# An antibody Fv against a MIP18 family-like domain

The surface covered by the binder centred on a protruding loop of mixed charged and nonpolar residues. It also took in a helix bearing aspartates and a methionine, and a second helix presenting a histidine and a phenylalanine. This surface belonged to a MIP18 family-like domain-containing protein from Betaproteobacteria, and the binder was an antibody Fv made of a heavy (VH) and a light (VL) variable domain. Every structure and outcome here reflects a computer model's view of the interface, and none was measured in a laboratory.

Target sequence: MTKEAAAASDRSALDEEQVRDVLRQVIDPEVGRDIVSLGLVYRVEVAPGSLVIEMTMTSPACPMGDMIVDDVHAALARVLPDTIGPDIRLVWEPPWNPSMMDEATKQHFGWTPE

Starting design: VH: QVQLVQSGAEVKKPGASVKVSCKASGYTFTSQIINWMRQAPGQGLEWMGWISSVSGYTTYADKFQGRVTFTLDTSISTAYMELSRLRSDDTAVYYCARFPGPDDLVTGLGIWGQGTLVTVSS VL: DVVMTQSPLSLPVTLGQPASISCRSSQSLKEILGVIYLHWYLQKPGQSPQLLIYEVSNRLSGVPDRFSGSGSGTDFTLKISRVEAEDVGVYYCMQRQGALSTFGQGTKLEIK

Co-folded model of the target and the binder:
Amino acid sequence: MTKEAAAASDRSALDEEQVRDVLRQVIDPEVGRDIVSLGLVYRVEVAPGSLVIEMTMTSPACPMGDMIVDDVHAALARVLPDTIGPDIRLVWEPPWNPSMMDEATKQHFGWTPE
Amino acid sequence: QVQLVQSGAEVKKPGASVKVSCKASGYTFTSQIINWMRQAPGQGLEWMGWISSVSGYTTYADKFQGRVTFTLDTSISTAYMELSRLRSDDTAVYYCARFPGPDDLVTGLGIWGQGTLVTVSS
Amino acid sequence: DVVMTQSPLSLPVTLGQPASISCRSSQSLKEILGVIYLHWYLQKPGQSPQLLIYEVSNRLSGVPDRFSGSGSGTDFTLKISRVEAEDVGVYYCMQRQGALSTFGQGTKLEIK
């Protein structure tokens, strides 16, 4: 298989890191940070013909849940073939906490485990 | 470098509608929350709402609910604000603004358009 | 709705003297991720607003250290330790709660 042929076919075959990169488009409008940097994406499972995303919110009372789920669907729809309907699961275990944010985001909010 | 460039000044009669454009350049439009504000002559800033450039999800300030519509054309990285049933007190400069991109830790509206004057007069 | 009330609305200051602008919210602003999303903007004459301070006290890169912000609950303050001619303009506070935002009325700073 040539490198040109592999590059042409890769658009329809996402791996976990590529899915996470797509999800970085989704911004929490209250905080102004993307959901991956905030640590809201717990699991991405890519398998033939399927995509499962387990994610959470910063609290169960978050008013932006519907917007964020809509953005996740829209972001994925631009890169997934029509034959894949992603399974977006809101989960609450483990409960989200600030230590789950990436290092730059934790540093910004002054969050350090002590 | 991300910039927001707005459409030119407009003059409208009462009862008409106006559609102001806000074009992003520099990075992908699909990772932004575009806020809209206005400022009547000699007056303060007033927040009108926002739109997600990802899904087109909108939030409007109560004052404008039912008269304002935010839309997108992602193929040209452009957001629109349309205000209907214009009145003379809708005369204002209209601004779009956004959060910096996902790599920037600034959580205020750091990037502003140049403003669009809309004049409503009989 | 959260109403932001600024005082004073007009602030004439002698060049080189300190200035202080108050912003008060109609209800206590909640901390989200340990911070309050209260921001300060400066609109210089003939320009678009520009972000000055975000999250109560963080200066945007390039903002002089003579600007400082503080506050919590309902009371927030922007201070300028020594006013310079380039500081002339209208200052606005802005809050964000539950993805809804409101501005204060503005404080016009002038050199007397």
């Amino acid at each position: 298989m040539t490198k040109e042929a592999a590059a042409a076919s890769d658009r329809s075959a996402l791996d976990e890191e590529q899915v996470r990169d797509v999800l970085r488009q989704v911004i929490d409008p209250e905080v102004g940070r993307d959901i991956v940097s905030l640590g809201l994406v717990y699991r991405v499972e890519v398998a033939p013909g399927s995509l499962v995303i387990e994610m959470t919110m910063t609290s169960p009372a978050c008013p932006m849940g519907d917007m964020i789920v809509d953005d996740v669907h829209a972001a994925l729809a631009r890169v997934l073939p029509d034959t894949i309907g992603p399974d977006i699961r809101l989960v609450w275990e483990p409960p989200w906490n600030p230590s789950m944010m990436d290092e730059a985001t934790k540093q910004h909010f002054g969050w350090t485990p002590e | 470098q991300v910039q927001l460039v707005q459409s030119g000044a407009e003059v409208k009669k009462p009862g008409a509608s106006v559609k102001v454009s806000c074009k992003a350049s520099g990075y992908t439009f699909t990772s932004q929350i575009i806020n809209w504000m206005r400022q009547a002559p000699g007056q303060g800033l007033e927040w009108m709402g926002w739109i997600s450039s990802v899904s087109g999800y909108t939030t409007y300030a109560d004052k404008f609910q039912g008269r304002v519509t935010f839309t997108l054309d992602t193929s040209i990285s452009t957001a629109y604000m349309e205000l209907s049933r214009l009145r003379s007190d809708d005369t204002a400069v209209y601004y779009c603004a956004r959060f910096p991109g996902p790599d920037d830790l600034v959580t205020g509206l750091g990037i502003w358009g140049q403003g669009t004057l809309v004049t409503v007069s009989s | 709705d959260v109403v932001m009330t600024q005082s004073p609305l007009s602030l004439p200051v002698t060049l080189g003297q300190p200035a202080s602008i108050s912003c008060r919210s109609s209800q206590s602003l909640k901390e989200i991720l340990g911070v309050i999303y209260l921001h300060w903007y400066l609109q210089k004459p003939g320009q678009s607003p520009q972000l000055l301070i975000y999250e109560v006290s963080n200066r945007l890169s390039g903002v002089p250290d003579r600007f400082s912000g503080s506050g919590s609950g309902t009371d927030f303050t922007l201070k300028i330790s020594r006013v310079e001619a380039e500081d002339v303009g209208v200052y606005y506070c802005m809050q964000r709660q539950g993805a809804l935002s409101t501005f204060g009325q503005g404080t016009k700073l002038e050199i007397k």

Residues were numbered sequentially along each chain, without an antibody numbering scheme. Each design was built on the running best, which at first was the starting design.

## CDR-H2 and the acidic helix

Under the VH p.Ile33Val/p.Ser55Asp design, interaction with the target was predicted to be strongly disfavoured. VH Ile33 had rested against target Ile27, while VH Ser55 had nestled against target Asp70 and Asp71, hydrogen bonding to Asp71 through both backbone and side chain. The edited Fv could not be placed reliably on the target. A carboxylate beside two aspartates plausibly caused repulsion, although the shorter valine may also have contributed.

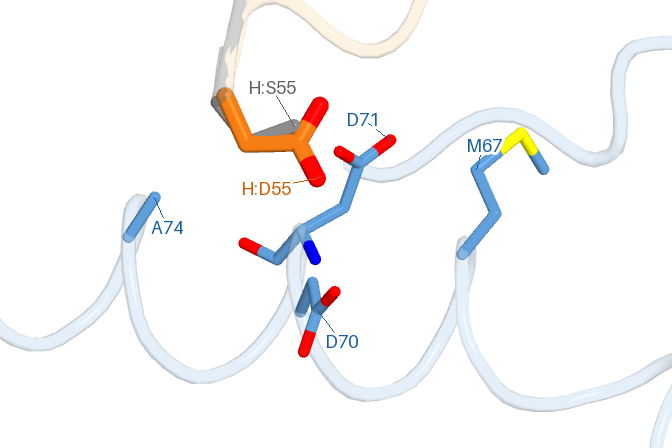
VH p.Ser55Asp beside target Met67, Asp70, Asp71 and Ala74, with the old side chain gray, the new one orange and the target's residues blue. The close-ups each come from a single predicted structure, whose polar contacts are dashed; a bond that most other predictions lack is treated as absent in the text.

Per the model, VH p.Ser52Tyr/p.Ser55Tyr probably impaired recognition of the target severely. Both serines had formed hydrogen bonds with target Asp71, and no trustworthy binding arrangement emerged without them. Tyrosine also carries a hydroxyl, but at the far end of a bulky ring, so it probably could not reproduce these close-range bonds.

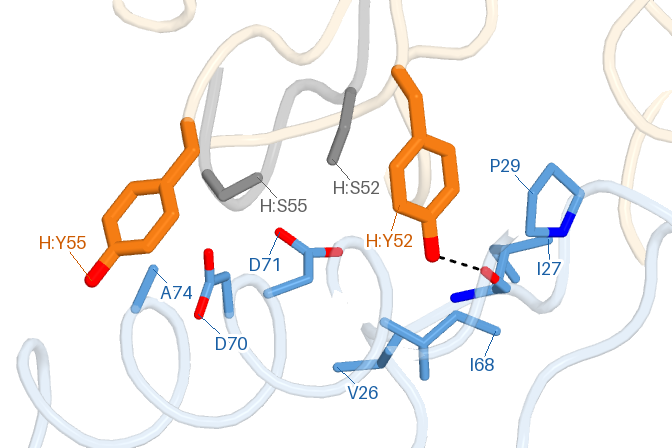
VH p.Ser52Tyr/p.Ser55Tyr with nearby target residues, including Ile27, Pro29, Asp70 and Asp71.

Relative to the running best, VH p.Ser55Arg made the predicted interaction much weaker. The serine's fit against target Asp70 and Asp71 gave way to a complex too uncertain to interpret. A positive charge might seem suited to an acidic patch, but this single edit suggested that size and hydrogen-bond geometry mattered more than charge. The starting design remained the running best.

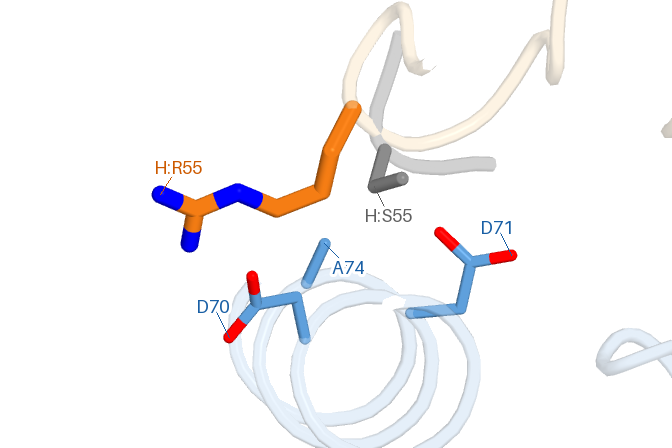
VH p.Ser55Arg beside target Asp70, Asp71 and Ala74.

## Around the central target loop

With the running best as the baseline, VH p.Phe99Leu/p.Leu105Phe raised predicted affinity. In CDR-H3, VH Phe99 had touched target Gly32, whereas the leucine made no consistent contact in this design. VH Phe105 stayed against target Arg33 and His108, lacking the earlier backbone hydrogen bond to His108 but also reaching target Ala104 and Thr105. Elsewhere, VL Tyr37 gained a hydrogen bond to the backbone of target Val31. The broader ring may have covered the helix better, or the smaller residue at VH position 99 may have let CDR-H3 settle. Neither edit could be credited alone, and both were carried forward.

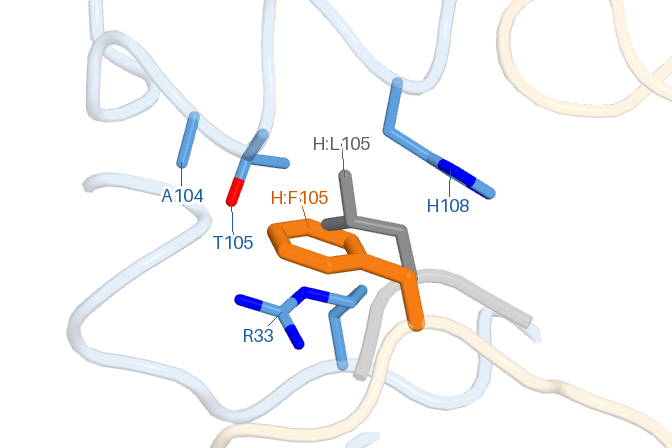
VH p.Leu105Phe beside target Arg33, Ala104, Thr105 and His108.

With VH p.Ser31Ala in place, modelled binding stayed about level. In CDR-H1, the serine had touched target Gln25 and hydrogen bonded to its backbone. Alanine kept the contact but lost the bond, which apparently contributed little, as is common where water can compete. The edit was not kept.

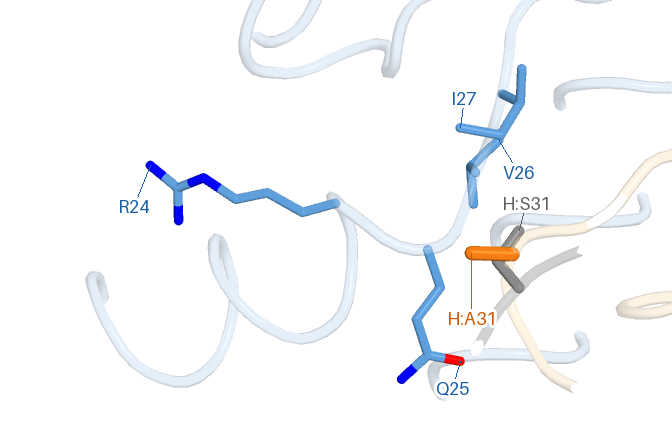
VH p.Ser31Ala beside target Arg24, Gln25, Val26 and Ile27.

Under the VL p.Tyr37Phe design, interaction with the target was predicted to be favoured. This CDR-L1 ring lay against target Val31 before and after, but removing its hydroxyl ended the hydrogen bond to that residue's backbone. Contacts seen in the starting design also returned, between VL Leu33 and target Met101 and between VL Ala99 and target Pro29. Burying the hydroxyl may have cost more than its bond repaid. This design became the running best.

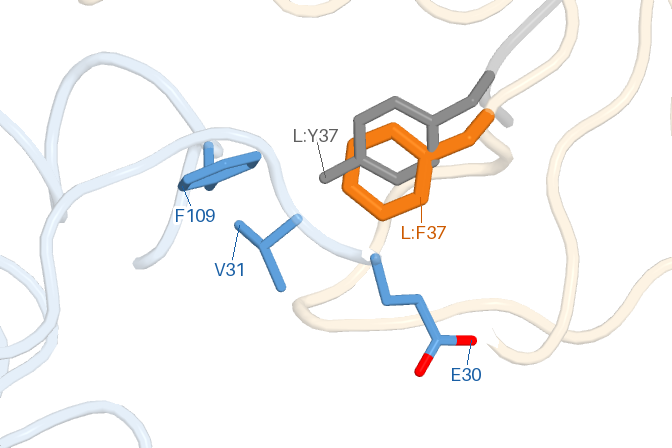
VL p.Tyr37Phe beside target Glu30, Val31 and Phe109.

## The nonpolar patches and their borders

Per the model, VH p.Val54Tyr/VL p.Leu33Tyr probably impaired recognition by a wide margin. VH Tyr54 kept the valine's contacts and added packing against target Arg78, although VH Ser31 lost touch with target Gln25. The larger change was in VL, where Leu33 had sat among target Val31, Trp96, Met101 and Phe109, and the tyrosine met only target Pro98. The ring was probably too large for that hydrophobic pocket, though the paired edits left the cause unproven.

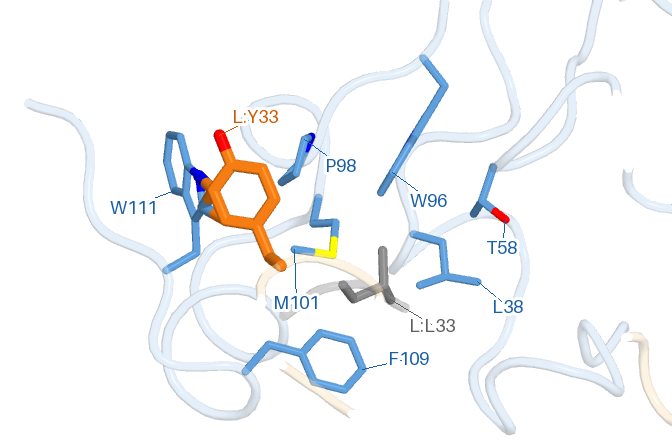
VL p.Leu33Tyr with surrounding target residues, including Trp96, Pro98, Met101 and Phe109.

Relative to the running best, VH p.Tyr57Val/p.Phe105Ile made the computed interaction far weaker. VH Val57 still touched target Met67 but fell short of Asp66. VH Ile105 held on to target His108 but lost Arg33 and Ala104. In addition, VH Ser55 lost its contact with target Asp70 and its backbone hydrogen bond to Asp71. Short, branched side chains seemed to cover less surface than the rings, and the change in CDR-H2 may have unsettled its neighbour.

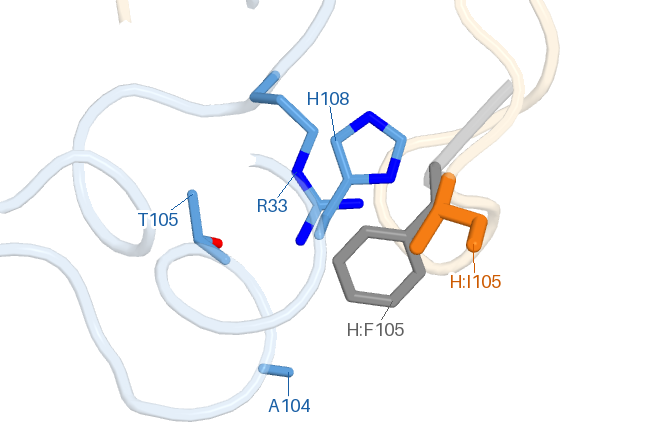
VH p.Phe105Ile beside target Arg33, Ala104, Thr105 and His108.

With the running best as the baseline, VH p.Tyr57Ile/VL p.Phe37Leu sharply lowered predicted affinity. VH Ile57 retained target Met67 and traded Asp66 for Asp70, while VH Ser55 suffered the same losses as in the preceding design. VL Leu37 touched target Glu30 in place of Val31, which VH Thr107 and VL Ile32 now met. VL Arg96 leaned on target Glu30 but no longer hydrogen bonded to its backbone. The repeated disturbance of VH Ser55 suggested that VH Tyr57 helped position CDR-H2, although it was never edited alone. The running best was unchanged.

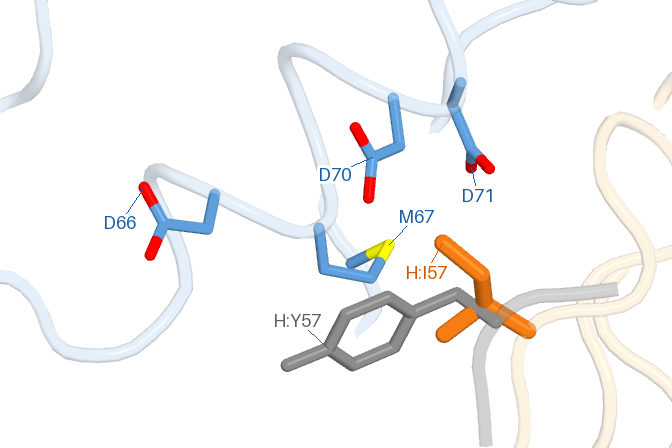
VH p.Tyr57Ile beside target Asp66, Met67, Asp70 and Asp71.

## The CDR-H1 and CDR-L3 contacts

With VH p.Thr30His/p.Ser31Glu in place, predicted binding stayed roughly level. VH Thr30 had only grazed target Gln25 and Arg78, and the histidine brushed Gln25 alone. VH Glu31 gave up the serine's contact with target Gln25 and found no lasting replacement. This rim of the interface again appeared tolerant, and the edits were not carried forward.

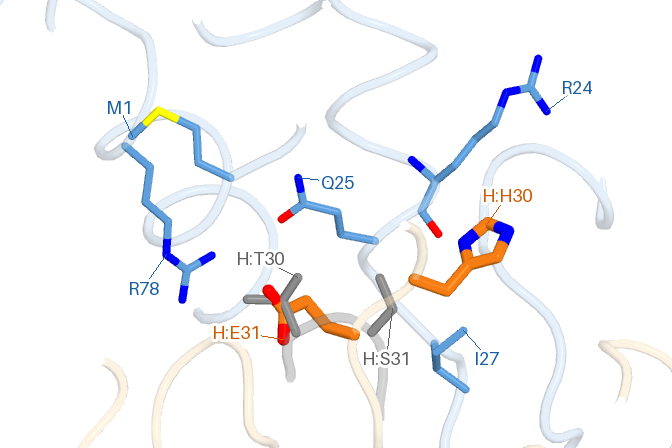
VH p.Thr30His/p.Ser31Glu with nearby target residues, including Arg24, Gln25, Ile27 and Arg78.

Under the VL p.Gly98Gln design, the modelled interaction was heavily disfavoured. The glycine, in CDR-L3, had hydrogen bonded through its backbone to target Glu30, and after the edit the model found no dependable placement for the Fv. Glycine permits close approach and unusual backbone angles, either of which glutamine may have prevented. The glycine was retained.

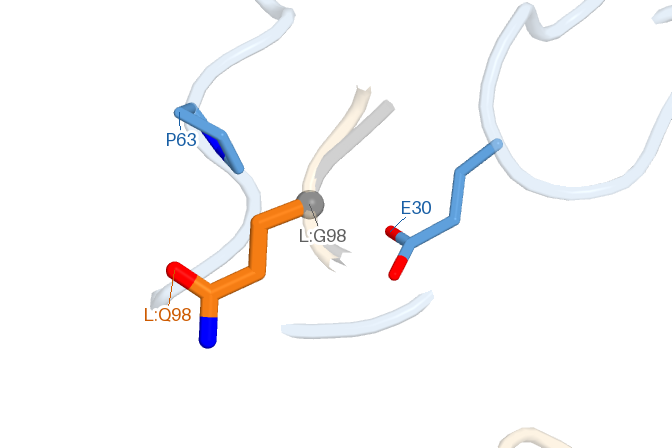
VL p.Gly98Gln laid onto the earlier design's pose, beside target Glu30 and Pro63.

## The hydrophobic pocket and flanking helices

Per the model, VH p.Gly108Ala/VL p.Leu33Ile probably enhanced recognition of the target. VH position 108 made no consistent target contact with either residue. VL Ile33 stayed against target Val31, Trp96 and Phe109 but no longer reached Met101, so the contacts did not explain the gain. Alanine may have stiffened CDR-H3, or isoleucine may have suited the pocket's shape. Both edits entered the running best.

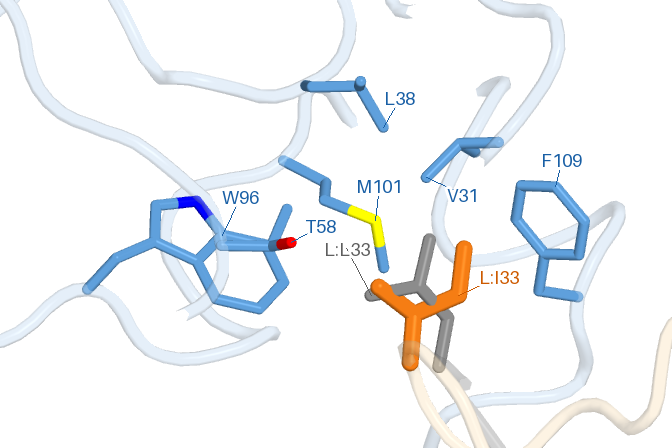
VL p.Leu33Ile with surrounding target residues, including Val31, Trp96, Met101 and Phe109.

Relative to the running best, VH p.Phe105Leu made the predicted interaction neither appreciably stronger nor weaker. The restored leucine lost target Ala104 but kept Arg33 and His108, including the backbone hydrogen bond to the histidine, and VH Thr107 gained contact with target Arg33. The ring therefore seemed dispensable in this background, which cautioned against crediting it for the earlier CDR-H3 gain. With no advantage to the reversal, VH Phe105 stayed.

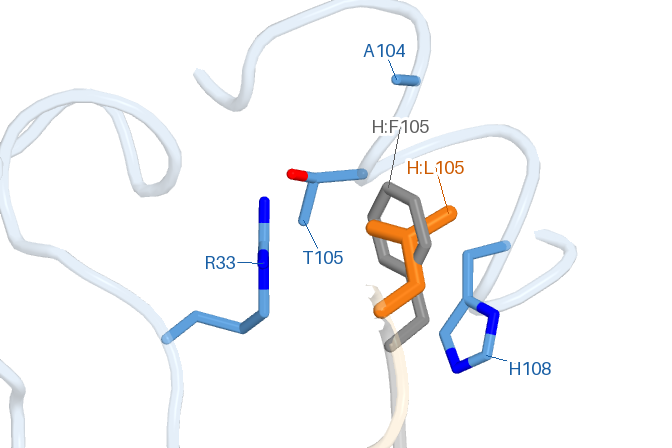
VH p.Phe105Leu beside target Arg33, Ala104, Thr105 and His108.

With the running best as the baseline, VH p.Ser55Asn/VL p.Phe37His greatly lowered expected affinity. VH Asn55 touched target Asp71 and Ala74 but lost Asp70 and the hydrogen bonds to Asp71. VL His37 only skimmed target Glu30 and Val31, where phenylalanine had rested on the valine. VH Ser31 also lost its hydrogen bond to target Gln25, and VH Tyr57 its contact with target Asp66, although VL Ile33 reached target Met101. Even asparagine may have been too large for the serine's place, and a polar ring probably suited the valine poorly, but the effects could not be separated. Neither edit was kept.

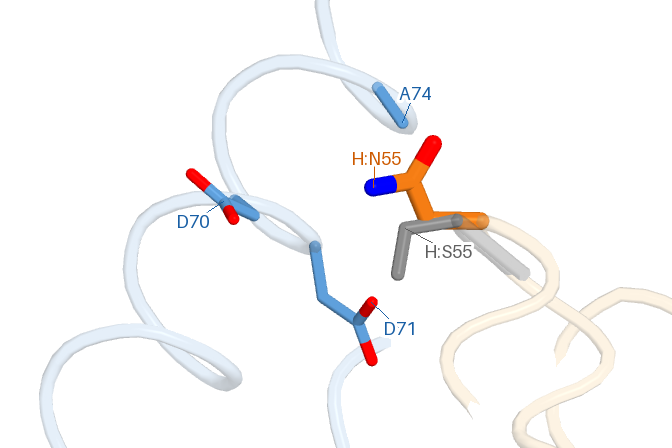
VH p.Ser55Asn beside target Asp70, Asp71 and Ala74.

## The interface as a whole

The overall best design carried VH p.Phe99Leu/p.Leu105Phe/p.Gly108Ala and VL p.Leu33Ile/p.Tyr37Phe. It was predicted to bind far better than the starting design, and its interface was modelled with confidence.

Final design: VH: QVQLVQSGAEVKKPGASVKVSCKASGYTFTSQIINWMRQAPGQGLEWMGWISSVSGYTTYADKFQGRVTFTLDTSISTAYMELSRLRSDDTAVYYCARLPGPDDFVTALGIWGQGTLVTVSS VL: DVVMTQSPLSLPVTLGQPASISCRSSQSLKEIIGVIFLHWYLQKPGQSPQLLIYEVSNRLSGVPDRFSGSGSGTDFTLKISRVEAEDVGVYYCMQRQGALSTFGQGTKLEIK

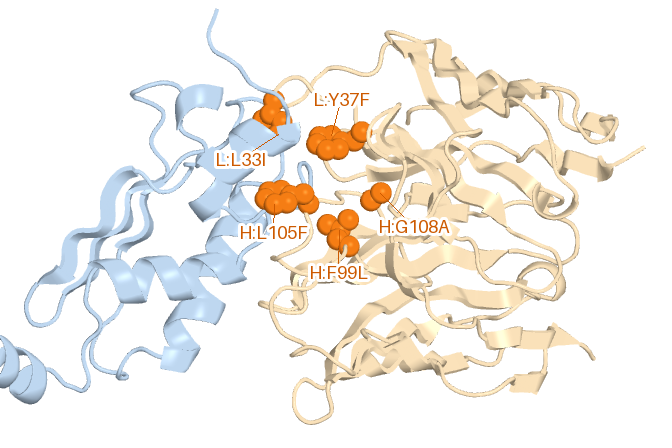
The whole final complex, with the target pale blue, the binder pale orange and the side chains that differ from the start as orange spheres.

At the acidic helix, the predictions favoured small hydrogen-bond donors, VH Ser52 and Ser55, facing target Asp71, with VH Tyr57 alongside covering target Asp66 and Met67. Around target Val31, they favoured nonpolar side chains: phenylalanine at VL position 37, and an aliphatic residue at VL position 33 that also reached target Trp96 and Phe109. Glycine was preferred at VL position 98, beside target Glu30. Either phenylalanine or leucine served at VH position 105, against target Arg33 and His108, while VH positions 30 and 31 tolerated change. VH Trp50 covered target Pro29, Met64 and Met67, but its importance went untested.

The clearest edits to avoid, according to the predictions, were arginine at VH position 55 and glutamine at VL position 98. Paired edits also argued against other enlargements of the CDR-H2 serines, branched replacements for VH Tyr57, tyrosine at VL position 33, and leucine or histidine at VL position 37. Overall, the predictions favoured a binder that kept its close polar contacts at target Asp71 and Glu30 and adjusted its nonpolar side chains conservatively.